Designing a minibinder for a Clostridium UPF0122 protein

The target is UPF0122 protein HMPREF1092_00999 from Clostridium.

Target sequence: MEDRVEVSLLMDCYSPLLTEKQRNIMEMYYNEDLSLAEIAEINKTSRQAIHDVIKRCSKQLLAYENKLNLLQKSLNREEKIISILDDLKKKYSINTEEYDMLKEELEDL

Starting binder: SRHRRRKYTKSDIEAMKRFFLENYGEFFEYAYEYYKTGDEAIKEYARSMLEDEEEFENLMSFFEFLMRLL

The predicted pose of the binder on its target:
Amino acid sequence: MEDRVEVSLLMDCYSPLLTEKQRNIMEMYYNEDLSLAEIAEINKTSRQAIHDVIKRCSKQLLAYENKLNLLQKSLNREEKIISILDDLKKKYSINTEEYDMLKEELEDL
Amino acid sequence: SRHRRRKYTKSDIEAMKRFFLENYGEFFEYAYEYYKTGDEAIKEYARSMLEDEEEFENLMSFFEFLMRLL
Repeated sequence: MEDRVEVSLLMDCYSPLLTEKQRNIMEMYYNEDLSLAEIAEINKTSRQAIHDVIKRCSKQLLAYENKLNLLQKSLNREEKIISILDDLKKKYSINTEEYDMLKEELEDL
Repeated sequence: SRHRRRKYTKSDIEAMKRFFLENYGEFFEYAYEYYKTGDEAIKEYARSMLEDEEEFENLMSFFEFLMRLL
């Protein structure tokens, strides 16, 4: 079973590679916490059809990540930024406002 | 933190573009020709290159994304 946070992050990275229908269904399930029955009712289809779409899209997202590694690279960048800023905070006694401003600027690069 | 979600970097876009051109280059040549001409016969030929309608729809979605970036 795919982790909800991980799938949501994969959707952010790879949404251009999904159709609008796929994006809507995946958003309802993973980010809005709708049940398969609720999604099926909204889309006027069966619970099994919705389940099949979700399974296939999750598999597609994982396959894209396996080939492109975009999510892992983004997570590695954020982790490195935090580590560097934590070291600077200790060494130069930067306050929370300065820390947050620097983090934001570095993450925008 | 929550509203600090990263937008696509240039590097991310280039990686996706390279991957799909290497794996679906011929398809994207026909998609571009369809984009230029509006010829539905070209679109149908591109569709016939793929066995899965969902794959066709996914690749067209990505093509449209790339065209908006240009």

All structures and outcomes here are computed predictions, not measurements, and real binding may differ.

Round 1. Q: What happens when the binder's opening loop swaps R to I at position 5 and Y to H at position 8? A: Predicted affinity is about the same, so the starting design remains the running best. I5 gives up a salt bridge with target D12. H8 still lies against target C13 and P16 and hydrogen-bonds to the target's D12 backbone, while trading a bond to S15 for one to the C13 backbone. Histidine, also a ring that can donate a hydrogen bond, plausibly covers for tyrosine.

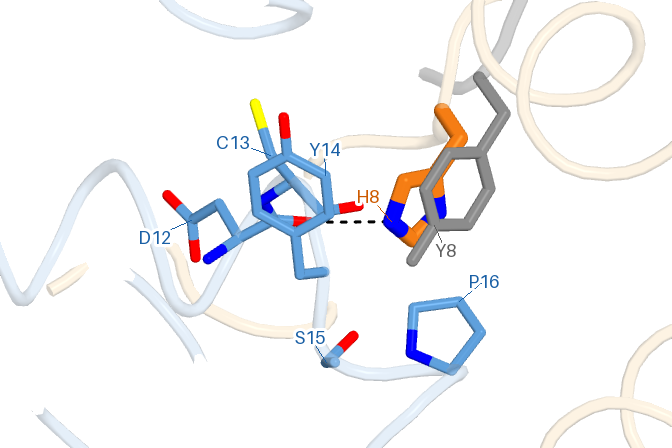
Y to H at position 8 near target D12, C13, S15 and P16, with the old side chain gray, the new one orange and target residues blue. In every panel, a dashed line is a polar contact in that particular model; a bond that most other predictions lack is treated as absent in the text.

Round 2. Q: What does F to Y at position 65, in the binder's fourth helix, do? A: It is expected to reduce affinity and is dropped. F65 rests on target P16, whereas the variant cannot be placed reliably. The added hydroxyl may be a poor match for this nonpolar contact.

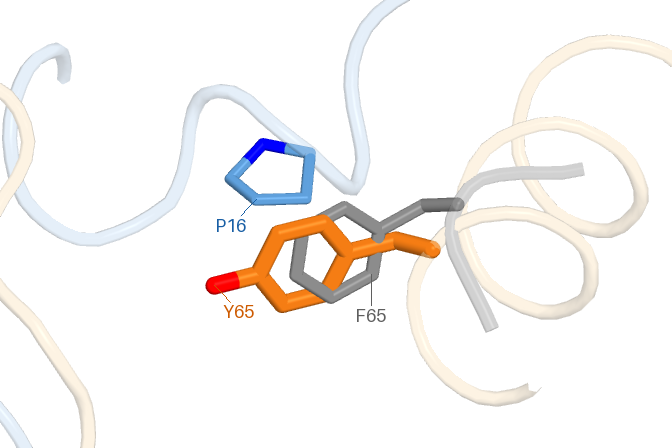
F to Y at position 65, beside target P16.

Round 3. Q: How does T to Y at position 9, in the opening loop, fare? A: Predicted affinity hardly moves, and the swap is not kept. T9 only grazes target R77, while Y9 lies against R77 and L109 and hydrogen-bonds to the E107 backbone. The binder shifts, bringing its M16 onto target L17 but costing its Y8 contacts with target D12 and C13. Gains and losses may cancel.

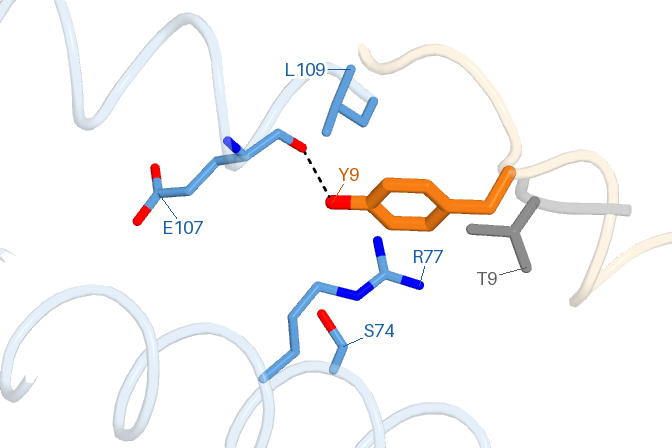
T to Y at position 9, with target R77, E107 and L109.

Round 4. Q: What follows from N to Y at position 58, in the fourth helix? A: Predicted affinity is lower, so N58 stays. Its small amide hydrogen-bonds to target Q60. With tyrosine, no dependable binding arrangement emerges, perhaps because the ring is too bulky for this polar spot.

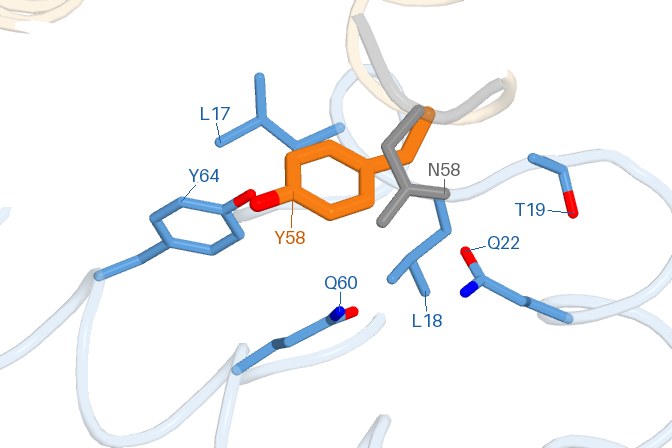
N to Y at position 58, near target L17, Q22 and Q60.

Round 5. Q: What about R to N at position 4, in the opening loop, with F to L at position 19, in the first helix? A: Predicted affinity is much higher, and this becomes the running best. N4 drops arginine's faint contact with target E104 and E107, while L19 meets target K67 and L68 just as phenylalanine did. The binder settles differently: its D12 forms a salt bridge with target K73, its Y8 reaches target L70, and its M16 reaches target L68. In exchange, binder Y8 loses target P16 and its bond to the D12 backbone, and binder F62 loses a backbone bond to target P16. The new seating may explain the gain, but neither swap can be credited alone.

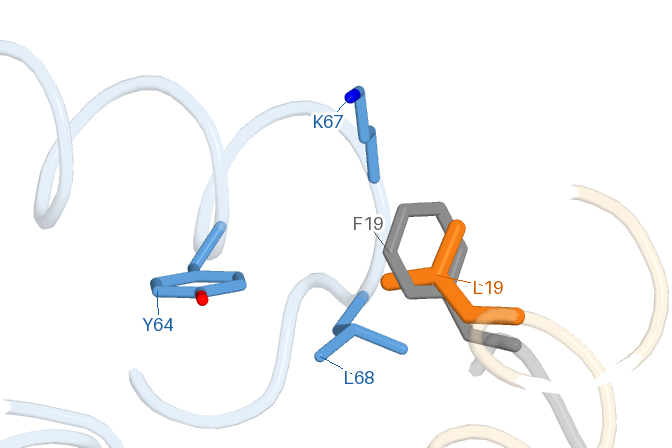
F to L at position 19, with target Y64, K67 and L68.

Round 6. Q: What is the effect of D to Y at position 12, in the binder's first helix? A: It is expected to reduce affinity sharply and is discarded. Binder D12 sits against target L70 and pairs with K73. Tyrosine removes the charge and adds bulk, either of which could explain why the variant's placement is uncertain.

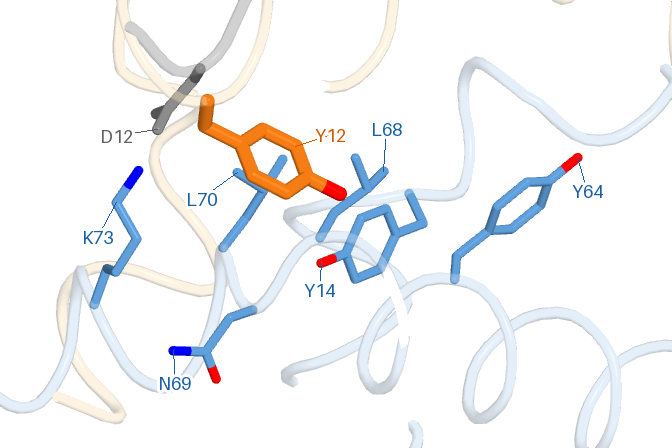
D to Y at position 12, overlaid on the earlier pose near target L70 and K73.

Round 7. Q: How do Y to E at position 8 and F to M at position 62, in the fourth helix, fare together? A: Predicted affinity is far lower, and neither is kept. Binder Y8 covers target C13 and L70 and bonds to the C13 backbone, while binder F62 lies against target L17 and Y64. The variant has no reliable fit. Both swaps take rings off largely nonpolar surfaces, so either could be responsible.

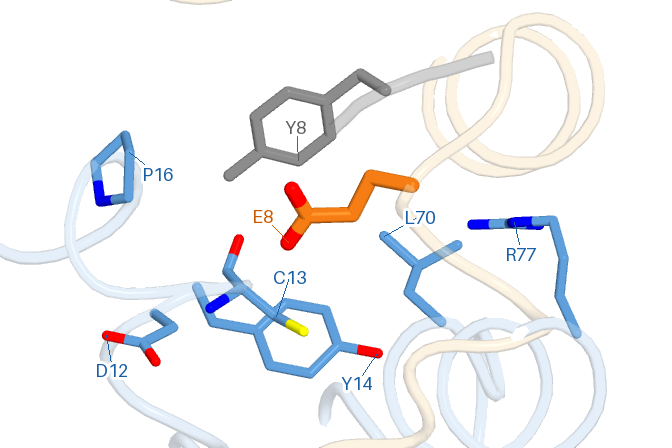
Y to E at position 8, overlaid on the earlier pose near target C13, P16 and L70.

Round 8. Q: What does D to N at position 12 do? A: Predicted affinity falls steeply, so the binder keeps D12. Asparagine is almost the same size as aspartate but cannot form the salt bridge with target K73, and the complex is no longer modelled with confidence. Together with round 6, this suggests the negative charge matters.

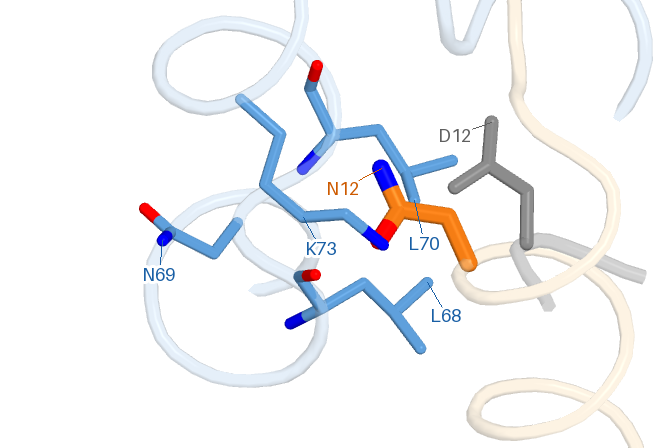
D to N at position 12, overlaid on the earlier pose near target L70 and K73.

Round 9. Q: What comes of S to Y at position 1, the tip of the opening loop? A: Predicted affinity is essentially unchanged, and the running best stands. Neither residue makes lasting contact with the target, so the ring presumably has nothing to grip.

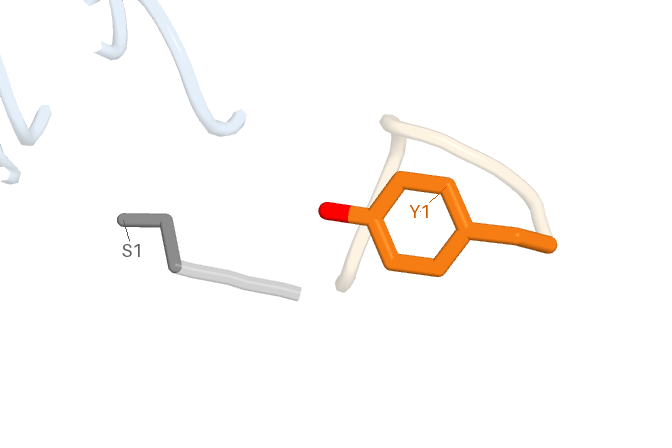
S to Y at position 1, with the old binder overlaid on the new pose and no target residue close enough to draw.

Round 10. Q: How does F to L at position 65 turn out? A: It is expected to enhance affinity and joins the running best. F65 touches target P16 and L17, while L65 touches only P16. Target L17 now gains a backbone hydrogen bond from binder N58 and a contact with binder S61. A smaller nonpolar side chain may let the helix sit more snugly, which also fits the result with tyrosine.

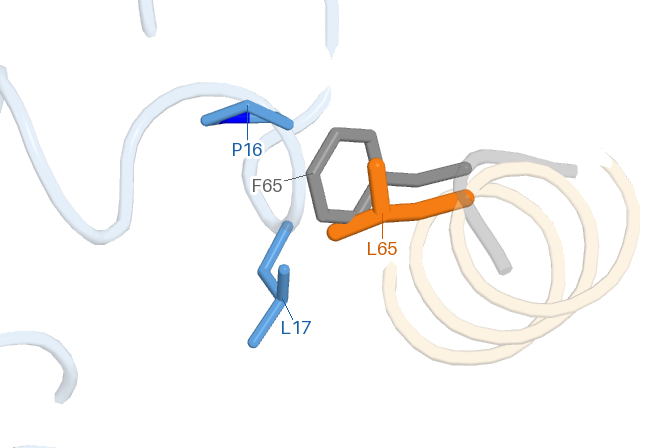
F to L at position 65, with target P16 and L17.

Round 11. Q: What happens with Y to I at position 8 and D to Q at position 12? A: Predicted affinity is much lower, and both are dropped. No trustworthy pose remains. Isoleucine cannot supply a side-chain hydrogen bond to the target's C13 backbone, and glutamine cannot make the salt bridge to target K73. Round 8 suggests the lost charge could suffice, so isoleucine's share is unknown.

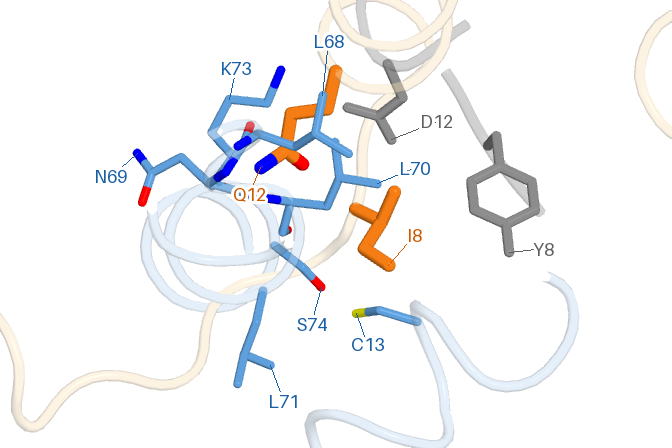
Y to I at position 8 and D to Q at position 12, overlaid on the earlier pose near target C13, L70 and K73.

Round 12. Q: What about E to L at position 54 with S to R at position 61, both in the fourth helix? A: The pair is expected to reduce affinity and is set aside. L54 still touches target Q22 and R56 but loses glutamate's hydrogen bond and salt bridge to them, although binder D52 now pairs with R56. R61 trades serine's contact with target L17 for a bond to the L18 backbone, and brings its positive charge near target R23. Lost polar bonds, repulsion or both may be the cause.

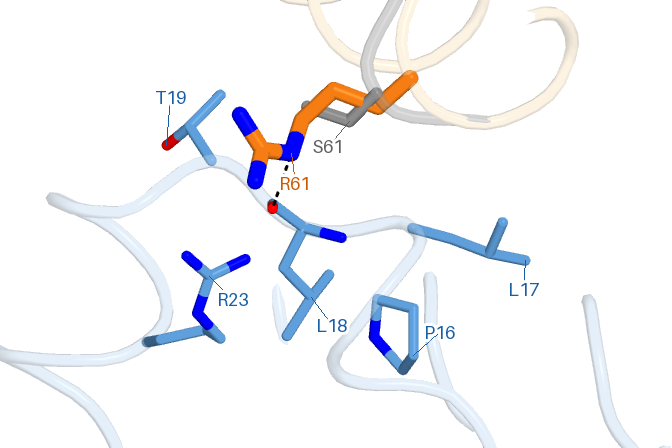
S to R at position 61, with target L17, L18 and R23.

Round 13. Q: What results from L to E at position 19 and E to Y at position 54? A: Predicted affinity drops greatly, and the running best holds. E19 keeps both target contacts and adds a salt bridge with K67, but puts a charge beside nonpolar L68. Y54 merely brushes target Q22 and R56, losing both of glutamate's bonds. Either swap could outweigh the new salt bridge.

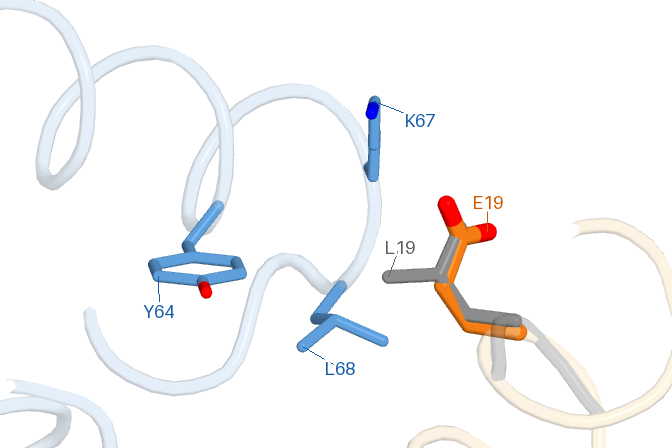
L to E at position 19, with target Y64, K67 and L68.

Round 14. Q: What does A to G at position 15, in the first helix, do? A: Predicted affinity is lower, so alanine stays. Both residues only skim target L68, so the contacts do not explain the result. Glycine's flexibility may destabilize the helix.

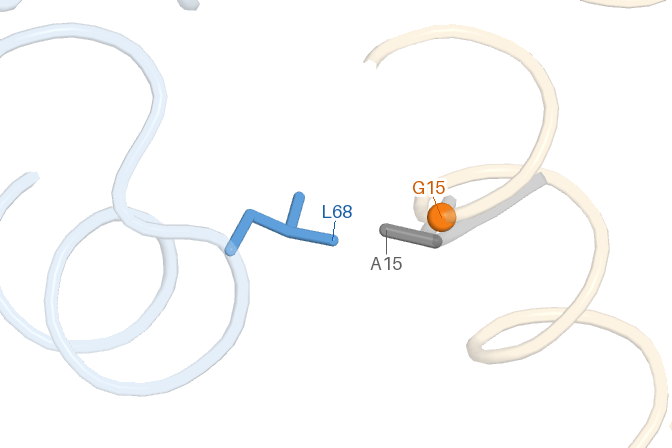
A to G at position 15, beside target L68.

Round 15. Q: How do R to W at position 5 and A to V at position 15 fare? A: They are expected to reduce affinity greatly and are not kept. Binder R5 has no stable target contact at this stage and A15 hardly reaches target L68, yet the variant cannot be positioned with confidence. The old contacts offer little explanation, though tryptophan's bulk or valine's branching within a helix might disturb the fit.

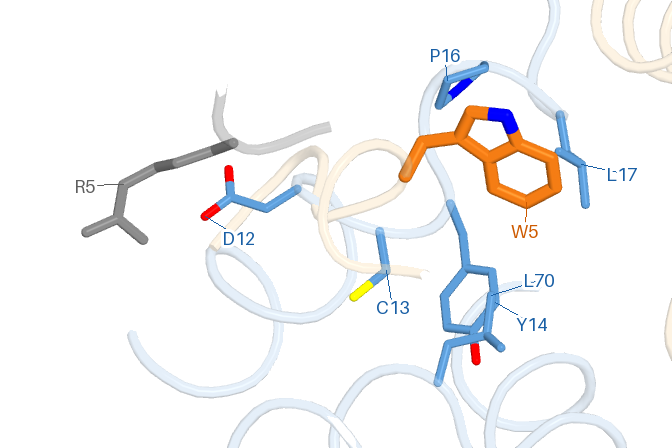
R to W at position 5, overlaid on the earlier pose near target D12, C13 and P16.

Round 16. Q: What follows from E to Q at position 57, in the fourth helix? A: Predicted affinity stays level, and the swap is left out. Both side chains make only glancing contact with target T19, so the charge here seems to matter little.

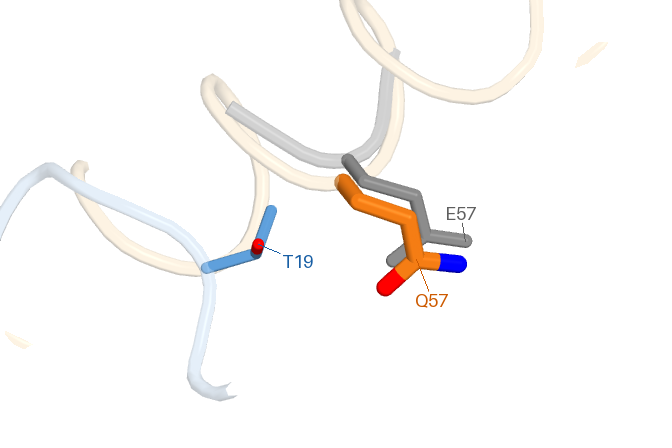
E to Q at position 57, beside target T19.

Round 17. Q: What happens with R to F at position 6, in the opening loop, and E to R at position 64, in the fourth helix? A: Predicted affinity is higher, and both enter the running best. R6 scarcely reaches target D12, whereas F6 nestles against target D12, C13, L70 and S74. Binder S61 also gains a hydrogen bond to the target's L18 backbone. Binder position 64 has no persistent target contact before or after. Covering C13 and L70 with a ring is a plausible benefit, but the swaps are not tested separately.

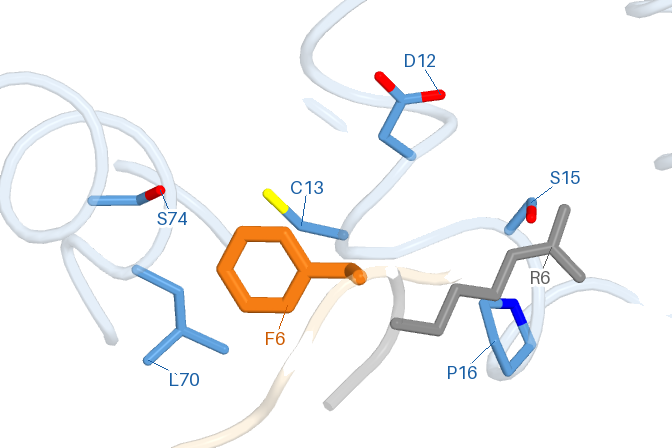
R to F at position 6, with target D12, C13, L70 and S74.

Round 18. Q: What about L to F at position 19 with F to Y at position 28, in the second helix? A: Predicted affinity is similar, so neither is adopted. F19 adds target Y64 to its contacts with K67 and L68, while binder position 28 stays clear of the target. Position 19 seems to accept either nonpolar residue, which cautions against crediting leucine alone for round 5.

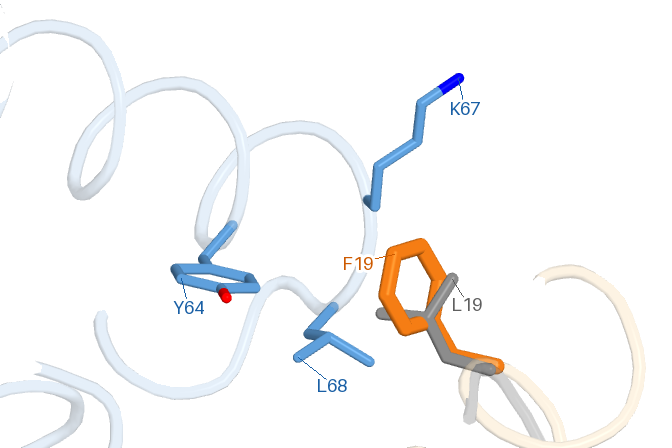
L to F at position 19, with target Y64, K67 and L68.

Round 19. Q: How do F to V at position 6 and L to K at position 65 turn out? A: Predicted affinity is far lower, and both are discarded. The model finds no convincing arrangement. Valine may be too short to cover target C13 and L70 as F6 does, and lysine puts a charge where L65 meets target P16. Their separate effects are unknown.

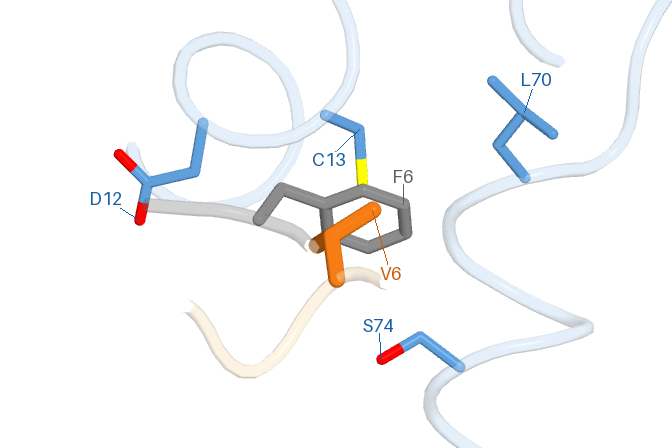
F to V at position 6, overlaid on the earlier pose near target D12, C13, L70 and S74.

The best design overall comes from round 17, with much higher predicted affinity than the start. It carries R to N at position 4, R to F at 6, F to L at 19, E to R at 64 and F to L at 65.

Final binder: SRHNRFKYTKSDIEAMKRLFLENYGEFFEYAYEYYKTGDEAIKEYARSMLEDEEEFENLMSFFRLLMRLL

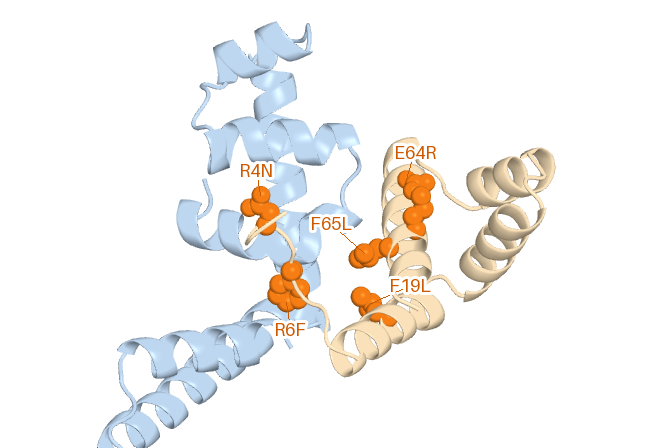
The final complex, with the target pale blue, the binder pale orange and side chains that differ from the start as orange spheres.

The predictions favor a binder that covers two neighboring nonpolar patches and secures their edges with polar bonds. Around target C13, L68 and L70, that means rings at binder positions 6 and 8, methionine at 16, and leucine or phenylalanine at 19. Around target P16, L17 and Y64, it means phenylalanine at 62 and leucine at 65, which does better than either ring tried there.

The best-supported polar feature is binder D12, paired with target K73. Binder E54 bonds to target Q22 and R56, and the small polar N58 and S61 bond to the target's L17 and L18 backbone. In the final model, binder K7 also pairs with target D108, and binder S11 bonds to target K73, though neither is tested.

The predictions argue against removing the charge at binder position 12, or placing tyrosine at 58 or 65 or glycine at 15. With less certainty, since these swaps come in pairs, they also disfavor charges at 8, 19, 61 or 65, a small residue at 6, and losing glutamate at 54.